# Tuning an antibody Fv against a Lachnospiraceae DUF3783 protein

The residue to know first is an arginine on one of the target's helices, where two light-chain loops of the starting antibody meet. The target is a DUF3783 domain-containing protein from a Lachnospiraceae bacterium. Every structure and outcome here is a model's prediction, and none is a lab measurement.

Target sequence: MQLSSPAPFAMLYHLGNQDPYGHEIRQALRKLDISIRTLHEEDLERSVGSLCGLESSVGSLCGPESPVTPGPLTPSCTDLSGRSPAPDFPFLLMAFFPENLLDQLLHAMKEASIRIPYKAVLTKTNCTYRLRKLMEEVKSEHDTING

Starting Fv: VH: EVQLVQSGPELKKPGASVKVSCKASGYTFTGYEINWVRQAPGQGLEWMGWINIGTSEPTYADDFKGRFVFSLDTSVSTAYLQISSLKAEDTAVYYCERRPLERNWGQGTLVTVSS VL: DIQVTQSPSSLSASVGDRVTITCITSTDDGSVVNWYQQKPGKVPKLLISGTSTLQPGVPSRFSGSGSGTDFTLTISSLQPEDVATYYCLQKGDDLFTFGQGTKVEIK

Here is the predicted structure of the unmutated complex.
Amino acid sequence: MQLSSPAPFAMLYHLGNQDPYGHEIRQALRKLDISIRTLHEEDLERSVGSLCGLESSVGSLCGPESPVTPGPLTPSCTDLSGRSPAPDFPFLLMAFFPENLLDQLLHAMKEASIRIPYKAVLTKTNCTYRLRKLMEEVKSEHDTING
Amino acid sequence: EVQLVQSGPELKKPGASVKVSCKASGYTFTGYEINWVRQAPGQGLEWMGWINIGTSEPTYADDFKGRFVFSLDTSVSTAYLQISSLKAEDTAVYYCERRPLERNWGQGTLVTVSS
Amino acid sequence: DIQVTQSPSSLSASVGDRVTITCITSTDDGSVVNWYQQKPGKVPKLLISGTSTLQPGVPSRFSGSGSGTDFTLTISSLQPEDVATYYCLQKGDDLFTFGQGTKVEIK
């Protein structure tokens, strides 16, 4: 028998209970038994893969053994100009979703009128990005298409 | 089929330590988390906390911060609960449970702490 | 930690009676509730997940409802095999909390 896929989970940035949709998205995720983690500004320089717990496995989906980002070991990634303020928009990152579960969540969000325009699914490509990079690229792509 | 098989009952004296094992099979161990649940004799269920299997980071409910330690050995698909400085009130059945869904339970491990 | 108050602590009812058990949480954080049945000496069995989702193999006389801070398990027609202790489990982000349990007996 094949082993099952990893459990799906969602990571939420700027979707606290004070956000118009923070309560509703959590309820939708919990009804589908999707684990929730809250992302904070200190997570922005971590790789998406490490946030999803993939660093510890050799040969895993994303599994780099070395840091993808110089983060705490090399704090000079941002020059003195202060060019990269923390993103200030809500973001939803979905990991290990089977296709039917993703459809169920998107349907539940539509039924509940939950509007979270900036969202992404974990991929082999984006798992090596810093969280900040993924978020900014998703926002840029979305705003270009809908802009 | 998802299975969680726990180690056998333990009889300990106050002040000793115990390590309960929970061996998982039938799924990708590193893709799920493990909850730990306590039930003292004749009492209700108490959620103790959980361990993120991918990161090995434990989270404990307030009453279980201190003497209770969750750990893993992913090479044998096993989660552990260690209780140090055992007290008589630690006498209970300890369950592991797969997260999410909280449907798949181990059979429980009775730990008895008695002089 | 979230406080979860389950009521009643025990009840006694006749076969065929409608039984209602409630679970009240101290805050409305968008939580959902699971309901478990535990018979003496047995492992708890999940009846209802996500507040209202009936689990496979669970009789349709069991149902769950609620939102916000108030959640209910209903047994529409109590049967002799339903004698057990029932627990709600409030599910938050990182921390879960059981209610103290409700013992259901037949008169």
């Amino acid at each position: 028998m094949q082993l099952s896929s990893p459990a799906p989970f969602a990571m939420l940035y700027h979707l606290g209970n004070q956000d118009p949709y923070g309560h509703e998205i959590r309820q939708a995720l919990r009804k589908l038994d999707i684990s929730i983690r809250t992302l904070h500004e200190e997570d922005l320089e971590r790789s998406v893969g490490s946030l999803c717990g993939l660093e510890s496995s050799v040969g895993s989906l994303c599994g780099p053994e070395s840091p993808v980002t110089p983060g705490p070991l090399t704090p000079s990634c941002t020059d003195l100009s202060g060019r990269s303020p923390a993103p200030d928009f809500p973001f939803l990152l979905m990991a290990f979703f089977p296709e039917n579960l993703l459809d169920q969540l998107l349907h539940a969000m539509k039924e509940a009128s939950i509007r979270i325009p900036y969202k992404a699914v974990l991929t082999k490509t984006n798992c090596t990005y810093r969280l900040r990079k993924l978020m900014e690229e998703v926002k840029s792509e979305h705003d270009t298409i809908n802009g | 089929e998802v299975q969680l098989v726990q180690s056998g009952p333990e009889l300990k004296k106050p002040g000793a330590s115990v390590k309960v094992s929970c061996k998982a099979s039938g799924y990708t161990f590193t893709g799920y988390e493990i909850n730990w649940v306590r039930q003292a004799p004749g009492q209700g269920l108490e959620w103790m906390g959980w361990i993120n299997i991918g990161t090995s980071e434990p989270t404990y409910a307030d009453d279980f911060k201190g003497r209770f330690v969750f750990s893993l050995d992913t090479s044998v698909s096993t989660a552990y609960l260690q209780i140090s400085s055992l007290k008589a009130e630690d006498t209970a059945v300890y369950y592991c449970e797969r997260r999410p869904l909280e449907r798949n339970w181990g059979q429980g491990t009775l730990v008895t702490v008695s002089s | 930690d979230i406080q979860v108050t389950q009521s009643p602590s025990s009840l006694s009812a006749s076969v065929g009676d409608r039984v209602t058990i409630t679970c009240i949480t101290s805050t409305d954080d968008g939580s959902v509730v699971n309901w478990y049945q535990q018979k003496p000496g047995k492992v708890p069995k999940l009846l209802i997940s996500g507040t209202s989702t009936l689990q496979p193999g669970v009789p349709s006389r069991f149902s769950g409802s609620g939102s916000g801070t108030d959640f209910t398990l209903t047994i529409s027609s109590l049967q002799p095999e339903d004698v057990a202790t029932y627990y709600c489990l409030q599910k938050g982000d990182d921390l879960f909390t059981f209610g103290q349990g409700t013992k259901v007996e037949i008169k």

Binder residues are marked HC (heavy chain) or LC (light chain) and numbered sequentially along each chain. The arginine is target R30. At the start, LC D93 forms salt bridges with it and target R26, LC K91 pairs with target D33, and CDR-H1 lies along target S4 to A7. Each mutant is compared with the current lead, initially this Fv.

## HC Y32→F / LC G92→K

This mutant is a poorer predicted binder. HC Y32 in CDR-H1 rests against target A7, and LC G92 in CDR-L3 grazes target R30. After the swaps, the model cannot place the antibody reliably. A lysine near an arginine may be repelled, but the lost tyrosine hydroxyl could also matter.

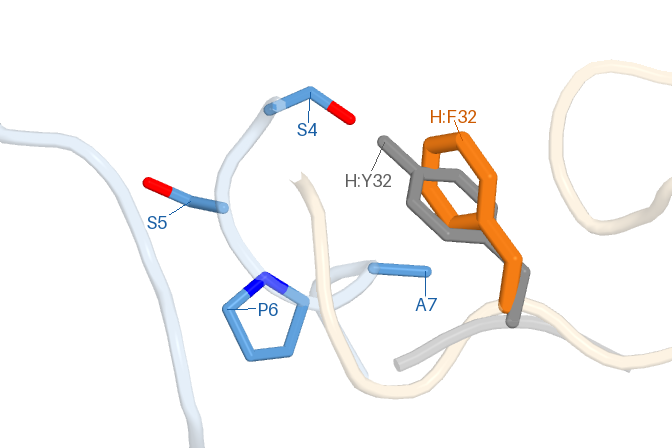
HC Y32→F beside target S4 to A7, with the old side chain gray, the new one orange and target residues blue. These views use one predicted model apiece and draw its polar contacts as dashes; only those that persist from model to model count as bonds in the text.

## LC F96→D

Here we get a much better predicted binder, which becomes the current lead. Neither side chain at this CDR-L3 position keeps contact with the target, so the effect is probably indirect. The pose shifts: HC T28, G31 and Y32 give up their contacts, the HC T30 backbone hydrogen-bonds to target S4, and HC E33 reaches target A7 and S35.

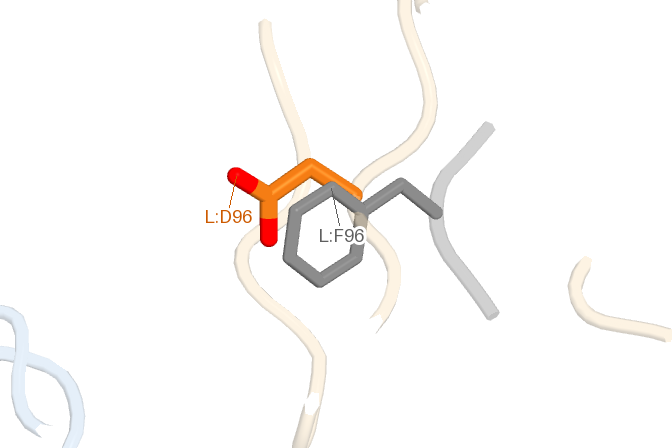
LC F96→D, with no target residue close enough to draw.

## HC G31→N / LC D93→F

Together these make a much poorer predicted binder. HC G31 in CDR-H1 only skims target S4 to P8, whereas LC D93 in CDR-L3 bridges target R26 and R30 and bonds backbone to backbone with I36. No reliable pose remains. Phenylalanine cannot pair with arginines as a carboxylate does, making it the likelier culprit.

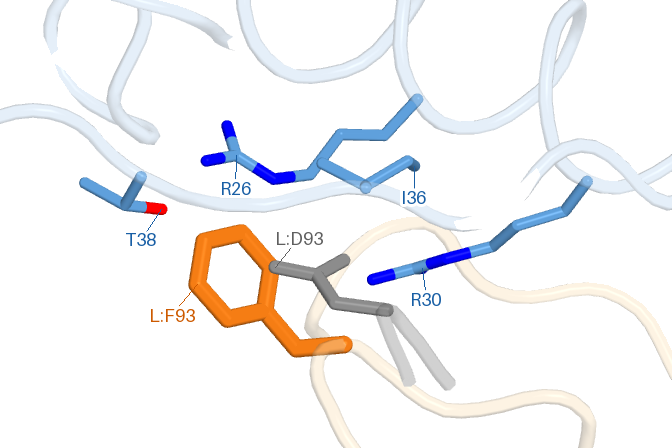
LC D93→F among target R26, R30, I36 and T38.

## LC D29→A

This single swap yields a much poorer predicted binder. LC D29 in CDR-L1 holds target R30 through both a backbone hydrogen bond and a salt bridge, and with alanine the placement becomes uncertain. A methyl group offers the arginine no polar partner, which may explain the loss.

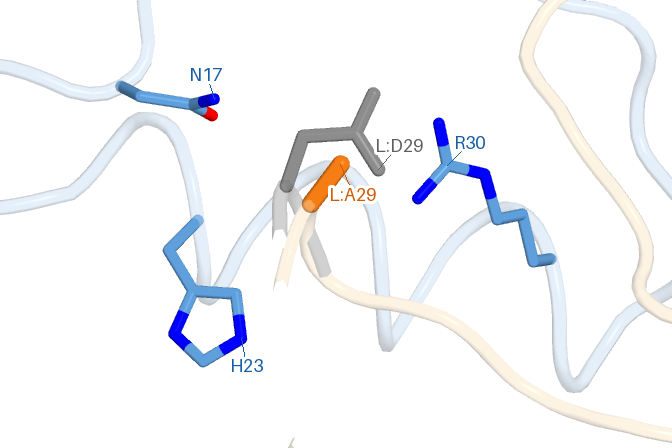
LC D29→A near target N17, H23 and R30.

## HC W50→N / LC D29→Q

The result is a poorer predicted binder. LC Q29 keeps the backbone bond to target R30 but loses the salt bridge. In CDR-H2, HC W50 brushes target S35, while asparagine makes no lasting contact. Bonds from HC T30 to target S4 and LC G30 to target H23 also go. Either swap could be responsible.

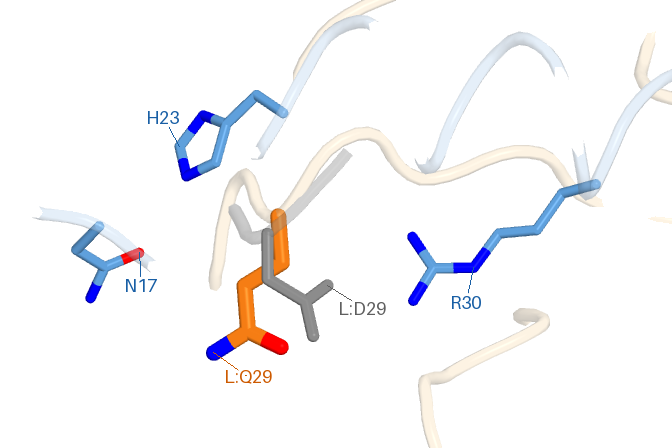
LC D29→Q beside target H23 and R30.

## HC Y32→G / HC L101→F

This pair is a far poorer predicted binder. HC position 32 stays at the fringe of target A7, while CDR-H3 loses the backbone bond from HC L101 to target D33. The pose moves, shedding heavy-chain contacts with target S4, P6 and A7. Removing one ring and adding another may reshape the loops.

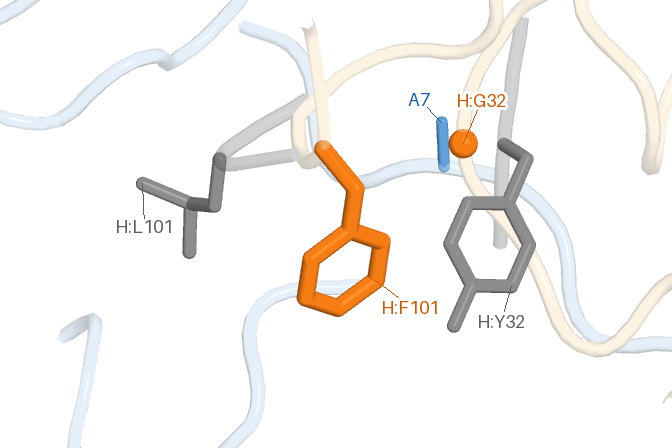
HC Y32→G and HC L101→F, with target A7.

## LC D29→G / LC G50→W

A much poorer predicted binder comes out of these swaps, and its pose is unresolved. Glycine strips away the LC D29 carboxylate that pairs with target R30. Tryptophan adds bulk in CDR-L2, where LC G50 just reaches target K31, and may crowd the helix. The two effects cannot be separated.

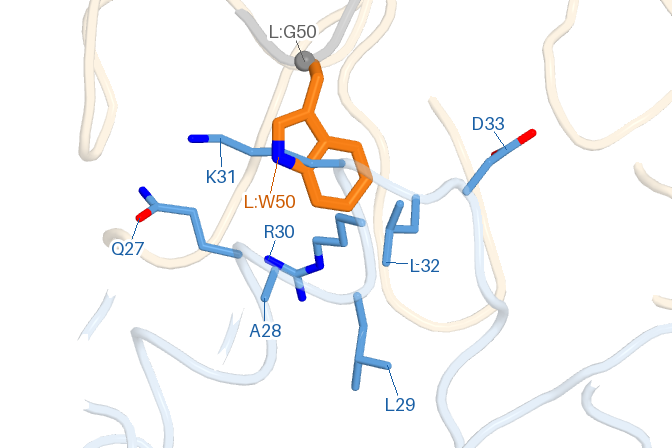
LC G50→W alongside target Q27 to D33.

## HC W50→T / LC D94→E

This combination is a better predicted binder and takes over as the current lead. In CDR-L3, LC D94 hardly reaches target I36, but glutamate bonds to it backbone to backbone and lies against target R37. A longer acid plausibly suits that arginine. HC T50 gives up the faint contact with target S35, and HC T55 gains target F96. Neither swap is tested alone.

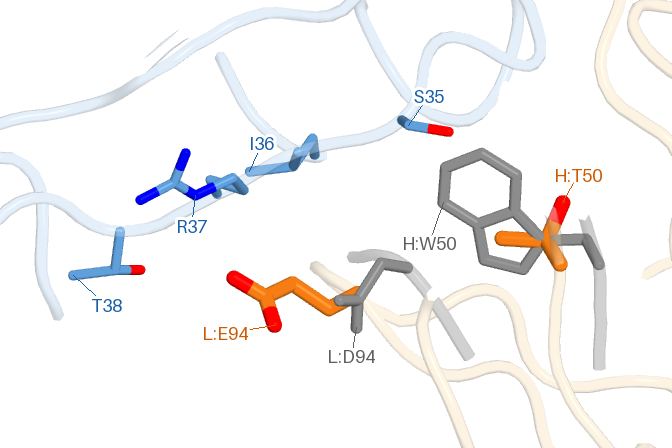
LC D94→E and HC W50→T near target S35 to T38.

## HC G54→T

On its own, this swap gives a much poorer predicted binder. HC G54 in CDR-H2 sits lightly by target P6. Threonine meets target G53, but the pose shifts and the bonds from HC G31 to target S5 and HC N52 to target A7 disappear. The loop may need glycine's small size or backbone freedom.

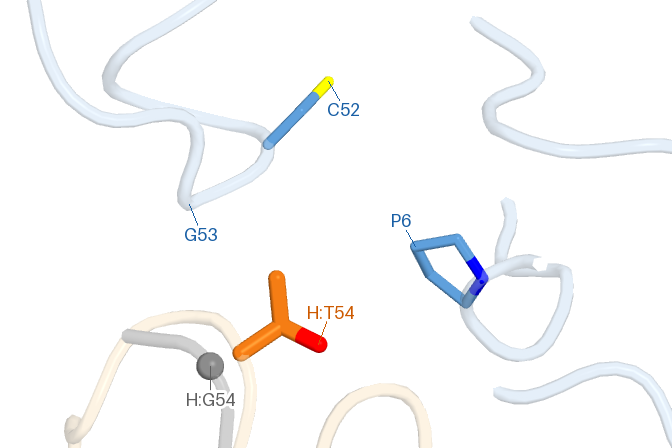
HC G54→T with target P6, C52 and G53.

## LC D29→P / LC D93→E

The mutant is a far poorer predicted binder. LC P29 retains the backbone bond to target R30 without the salt bridge. LC E93 keeps its charge, yet lies along target I36 to T38 and no longer pairs with R26 or R30. LC E94 also loses its contacts. An acid apparently needs the right reach too, though the proline clouds that reading.

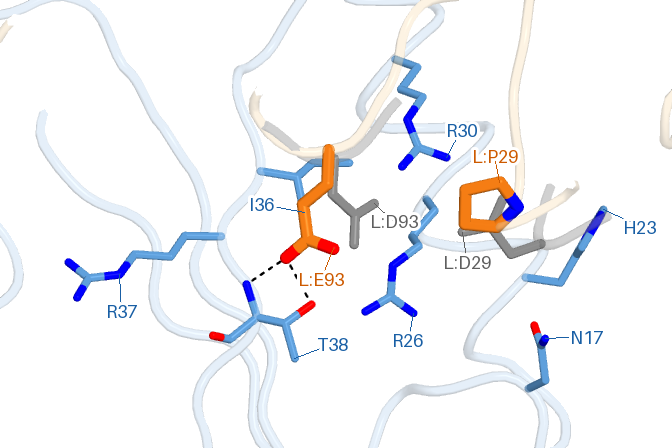
LC D93→E and LC D29→P with target R26, R30 and I36 to T38.

## HC N52→M / HC P100→K

These swaps produce a poorer predicted binder. In CDR-H2, methionine trades the HC N52 hydrogen bond to the target A7 backbone for contact with target F9. In CDR-H3, lysine keeps proline's contact with target D33 and adds a bond to its backbone. HC T55 loses target P6 and F96, so the gains may not cover the losses around CDR-H2.

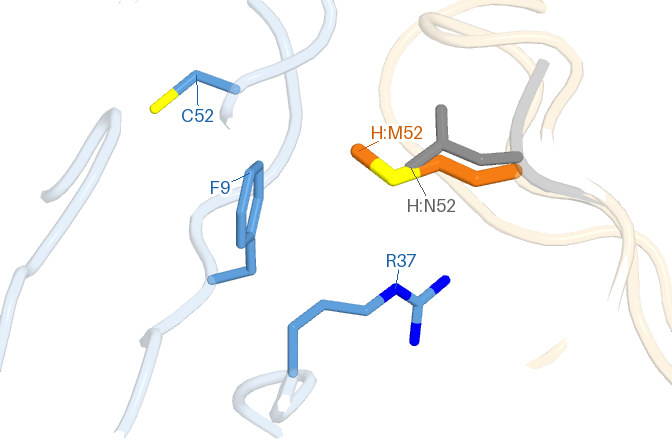
HC N52→M near target F9, R37 and C52.

## HC R99→Y / LC D28→P

The pair makes a poorer predicted binder. In CDR-H3, tyrosine still touches target D33 but lacks arginine's salt bridge to it and hydrogen bond to target S35. In CDR-L1, proline loses the LC D28 backbone bond to target H23. The salt bridges of LC D29 and K91 vanish too, suggesting that the disturbance spreads.

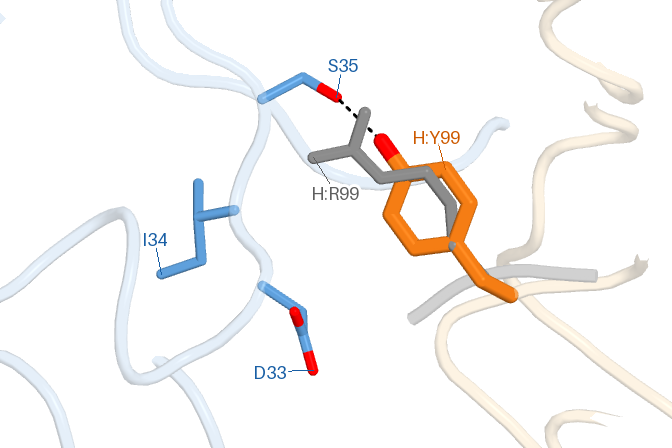
HC R99→Y beside target D33, I34 and S35.

## HC G31→D / HC R99→K

With these swaps the Fv is a better predicted binder, and both carry forward. HC G31 bonds to target S5 through its backbone, while aspartate uses its side chain to bond to the S5 backbone and also touches target S4. HC K99 drops the salt bridge to target D33 but stays against it and keeps the S35 bond. That particular bridge thus looks dispensable, though the credit cannot be divided.

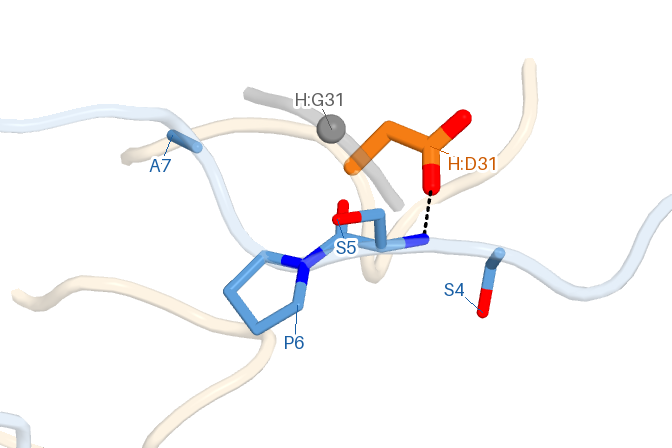
HC G31→D next to target S4 to A7.

## HC L101→R / LC D29→Q

As a predicted binder this mutant is about level with the current lead, which stays. HC R101 keeps leucine's backbone bond to target D33. LC Q29 again keeps the backbone bond to target R30 without the salt bridge. A polar amide may be a passable substitute here, unless the other swap masks a cost.

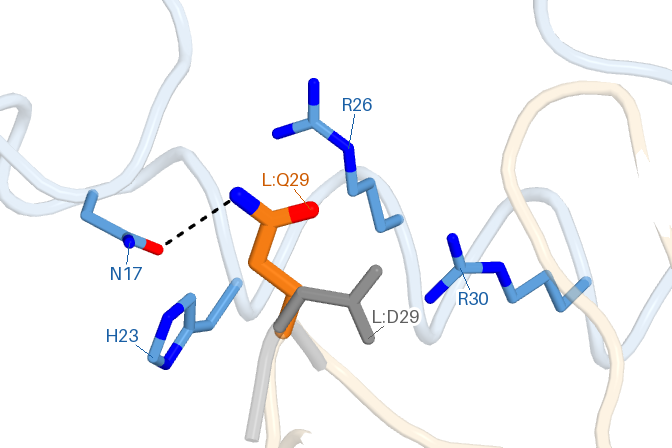
LC D29→Q near target H23, R26 and R30.

## HC D31→A / LC G30→L

This time the Fv is a poorer predicted binder. Alanine loses the HC D31 bond to the target S5 backbone. In CDR-L1, leucine touches target H23, E24 and Q27, but the backbone bonds from LC D28 to target H23 and from LC positions 29 and 30 to target R30 go. Added bulk may displace the loop from the helix.

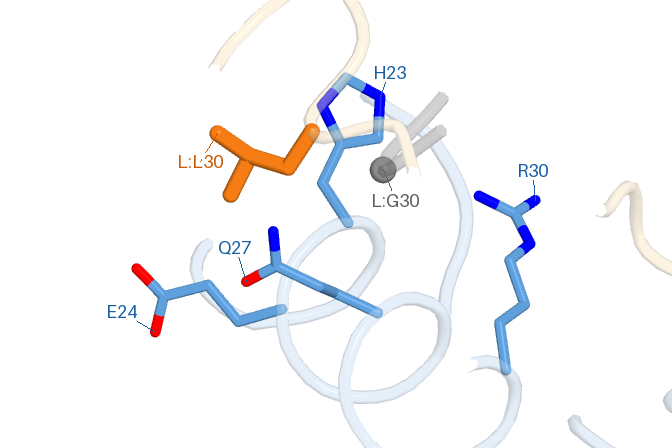
LC G30→L among target H23, E24, Q27 and R30.

## HC T55→I / HC P100→S

These two give a better predicted binder, now the current lead. In CDR-H2, isoleucine keeps threonine's contacts with target P6 and F96 and adds G53, and a fully nonpolar side chain plausibly fits this patch. HC S100 only grazes target D33, which proline rests against, and HC L101 loses its bond there. The contacts point to isoleucine, but no mutant isolates it.

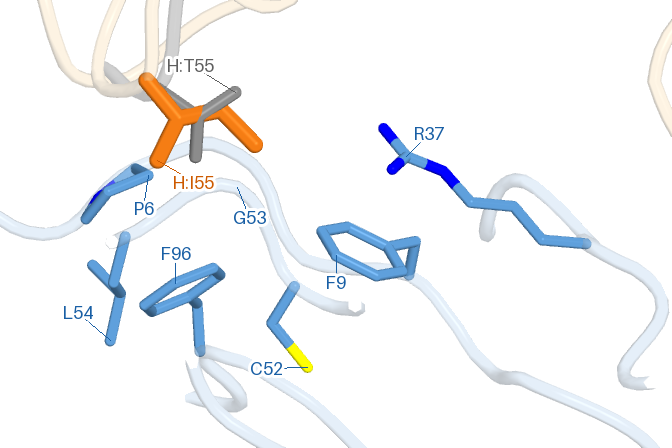
HC T55→I near target P6, G53 and F96.

## HC G54→L / LC D93→N

The outcome is a much poorer predicted binder. Leucine reaches target P6 and F96, but HC I55 loses P6 and HC N52 loses its bond to target A7. LC N93 hydrogen-bonds to target R30, yet forfeits both salt bridges and the backbone bond to target I36. Crowding and lost charge could each contribute.

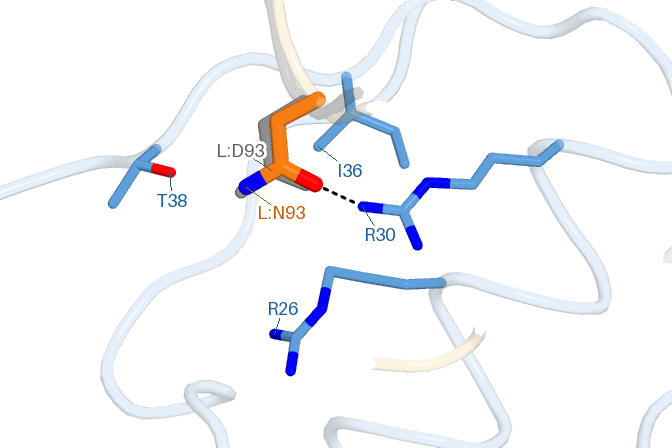
LC D93→N with target R26, R30, I36 and T38.

## The final design

The best design carries HC G31→D / W50→T / T55→I / R99→K / P100→S and LC D94→E / F96→D. It is a much better predicted binder than the starting Fv, with a confidently modelled interface.

Final Fv: VH: EVQLVQSGPELKKPGASVKVSCKASGYTFTDYEINWVRQAPGQGLEWMGTINIGISEPTYADDFKGRFVFSLDTSVSTAYLQISSLKAEDTAVYYCERKSLERNWGQGTLVTVSS VL: DIQVTQSPSSLSASVGDRVTITCITSTDDGSVVNWYQQKPGKVPKLLISGTSTLQPGVPSRFSGSGSGTDFTLTISSLQPEDVATYYCLQKGDELDTFGQGTKVEIK

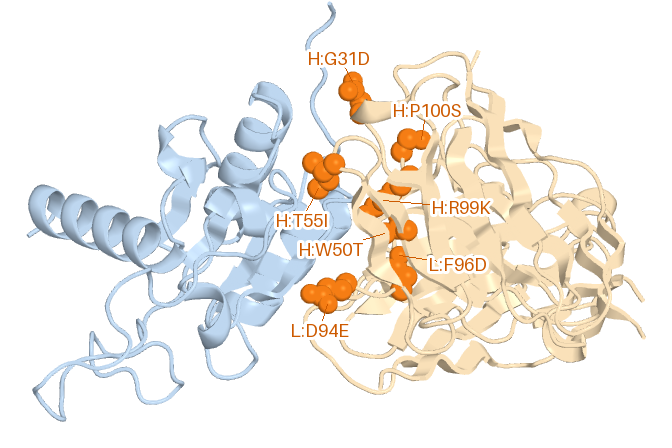
The final complex, with the target pale blue, the binder pale orange and changed side chains as orange spheres.

## What this target wants

The predictions favor acids around target R26 and R30. Keep aspartate at LC 93, since every replacement, always paired with another swap, fares far worse. LC 29 suits aspartate and may tolerate glutamine. Glycine at LC 30 lets the backbone bond to the helix.

Target D33 takes positive partners, LC K91 and HC R103, while HC K99 and E33 hydrogen-bond to target S35 and HC E57 pairs with target R37. Along target S4 to A7, the models favor small polar side chains at HC 30, 31 and 52, with nonpolar HC I55 against target P6 and F96. They also prefer aspartate at LC 96, despite its lack of steady contact.

Avoid enlarging HC G54 or cutting LC D29 down to a nonpolar residue, and be wary of added contacts that cost existing hydrogen bonds to the target's backbone.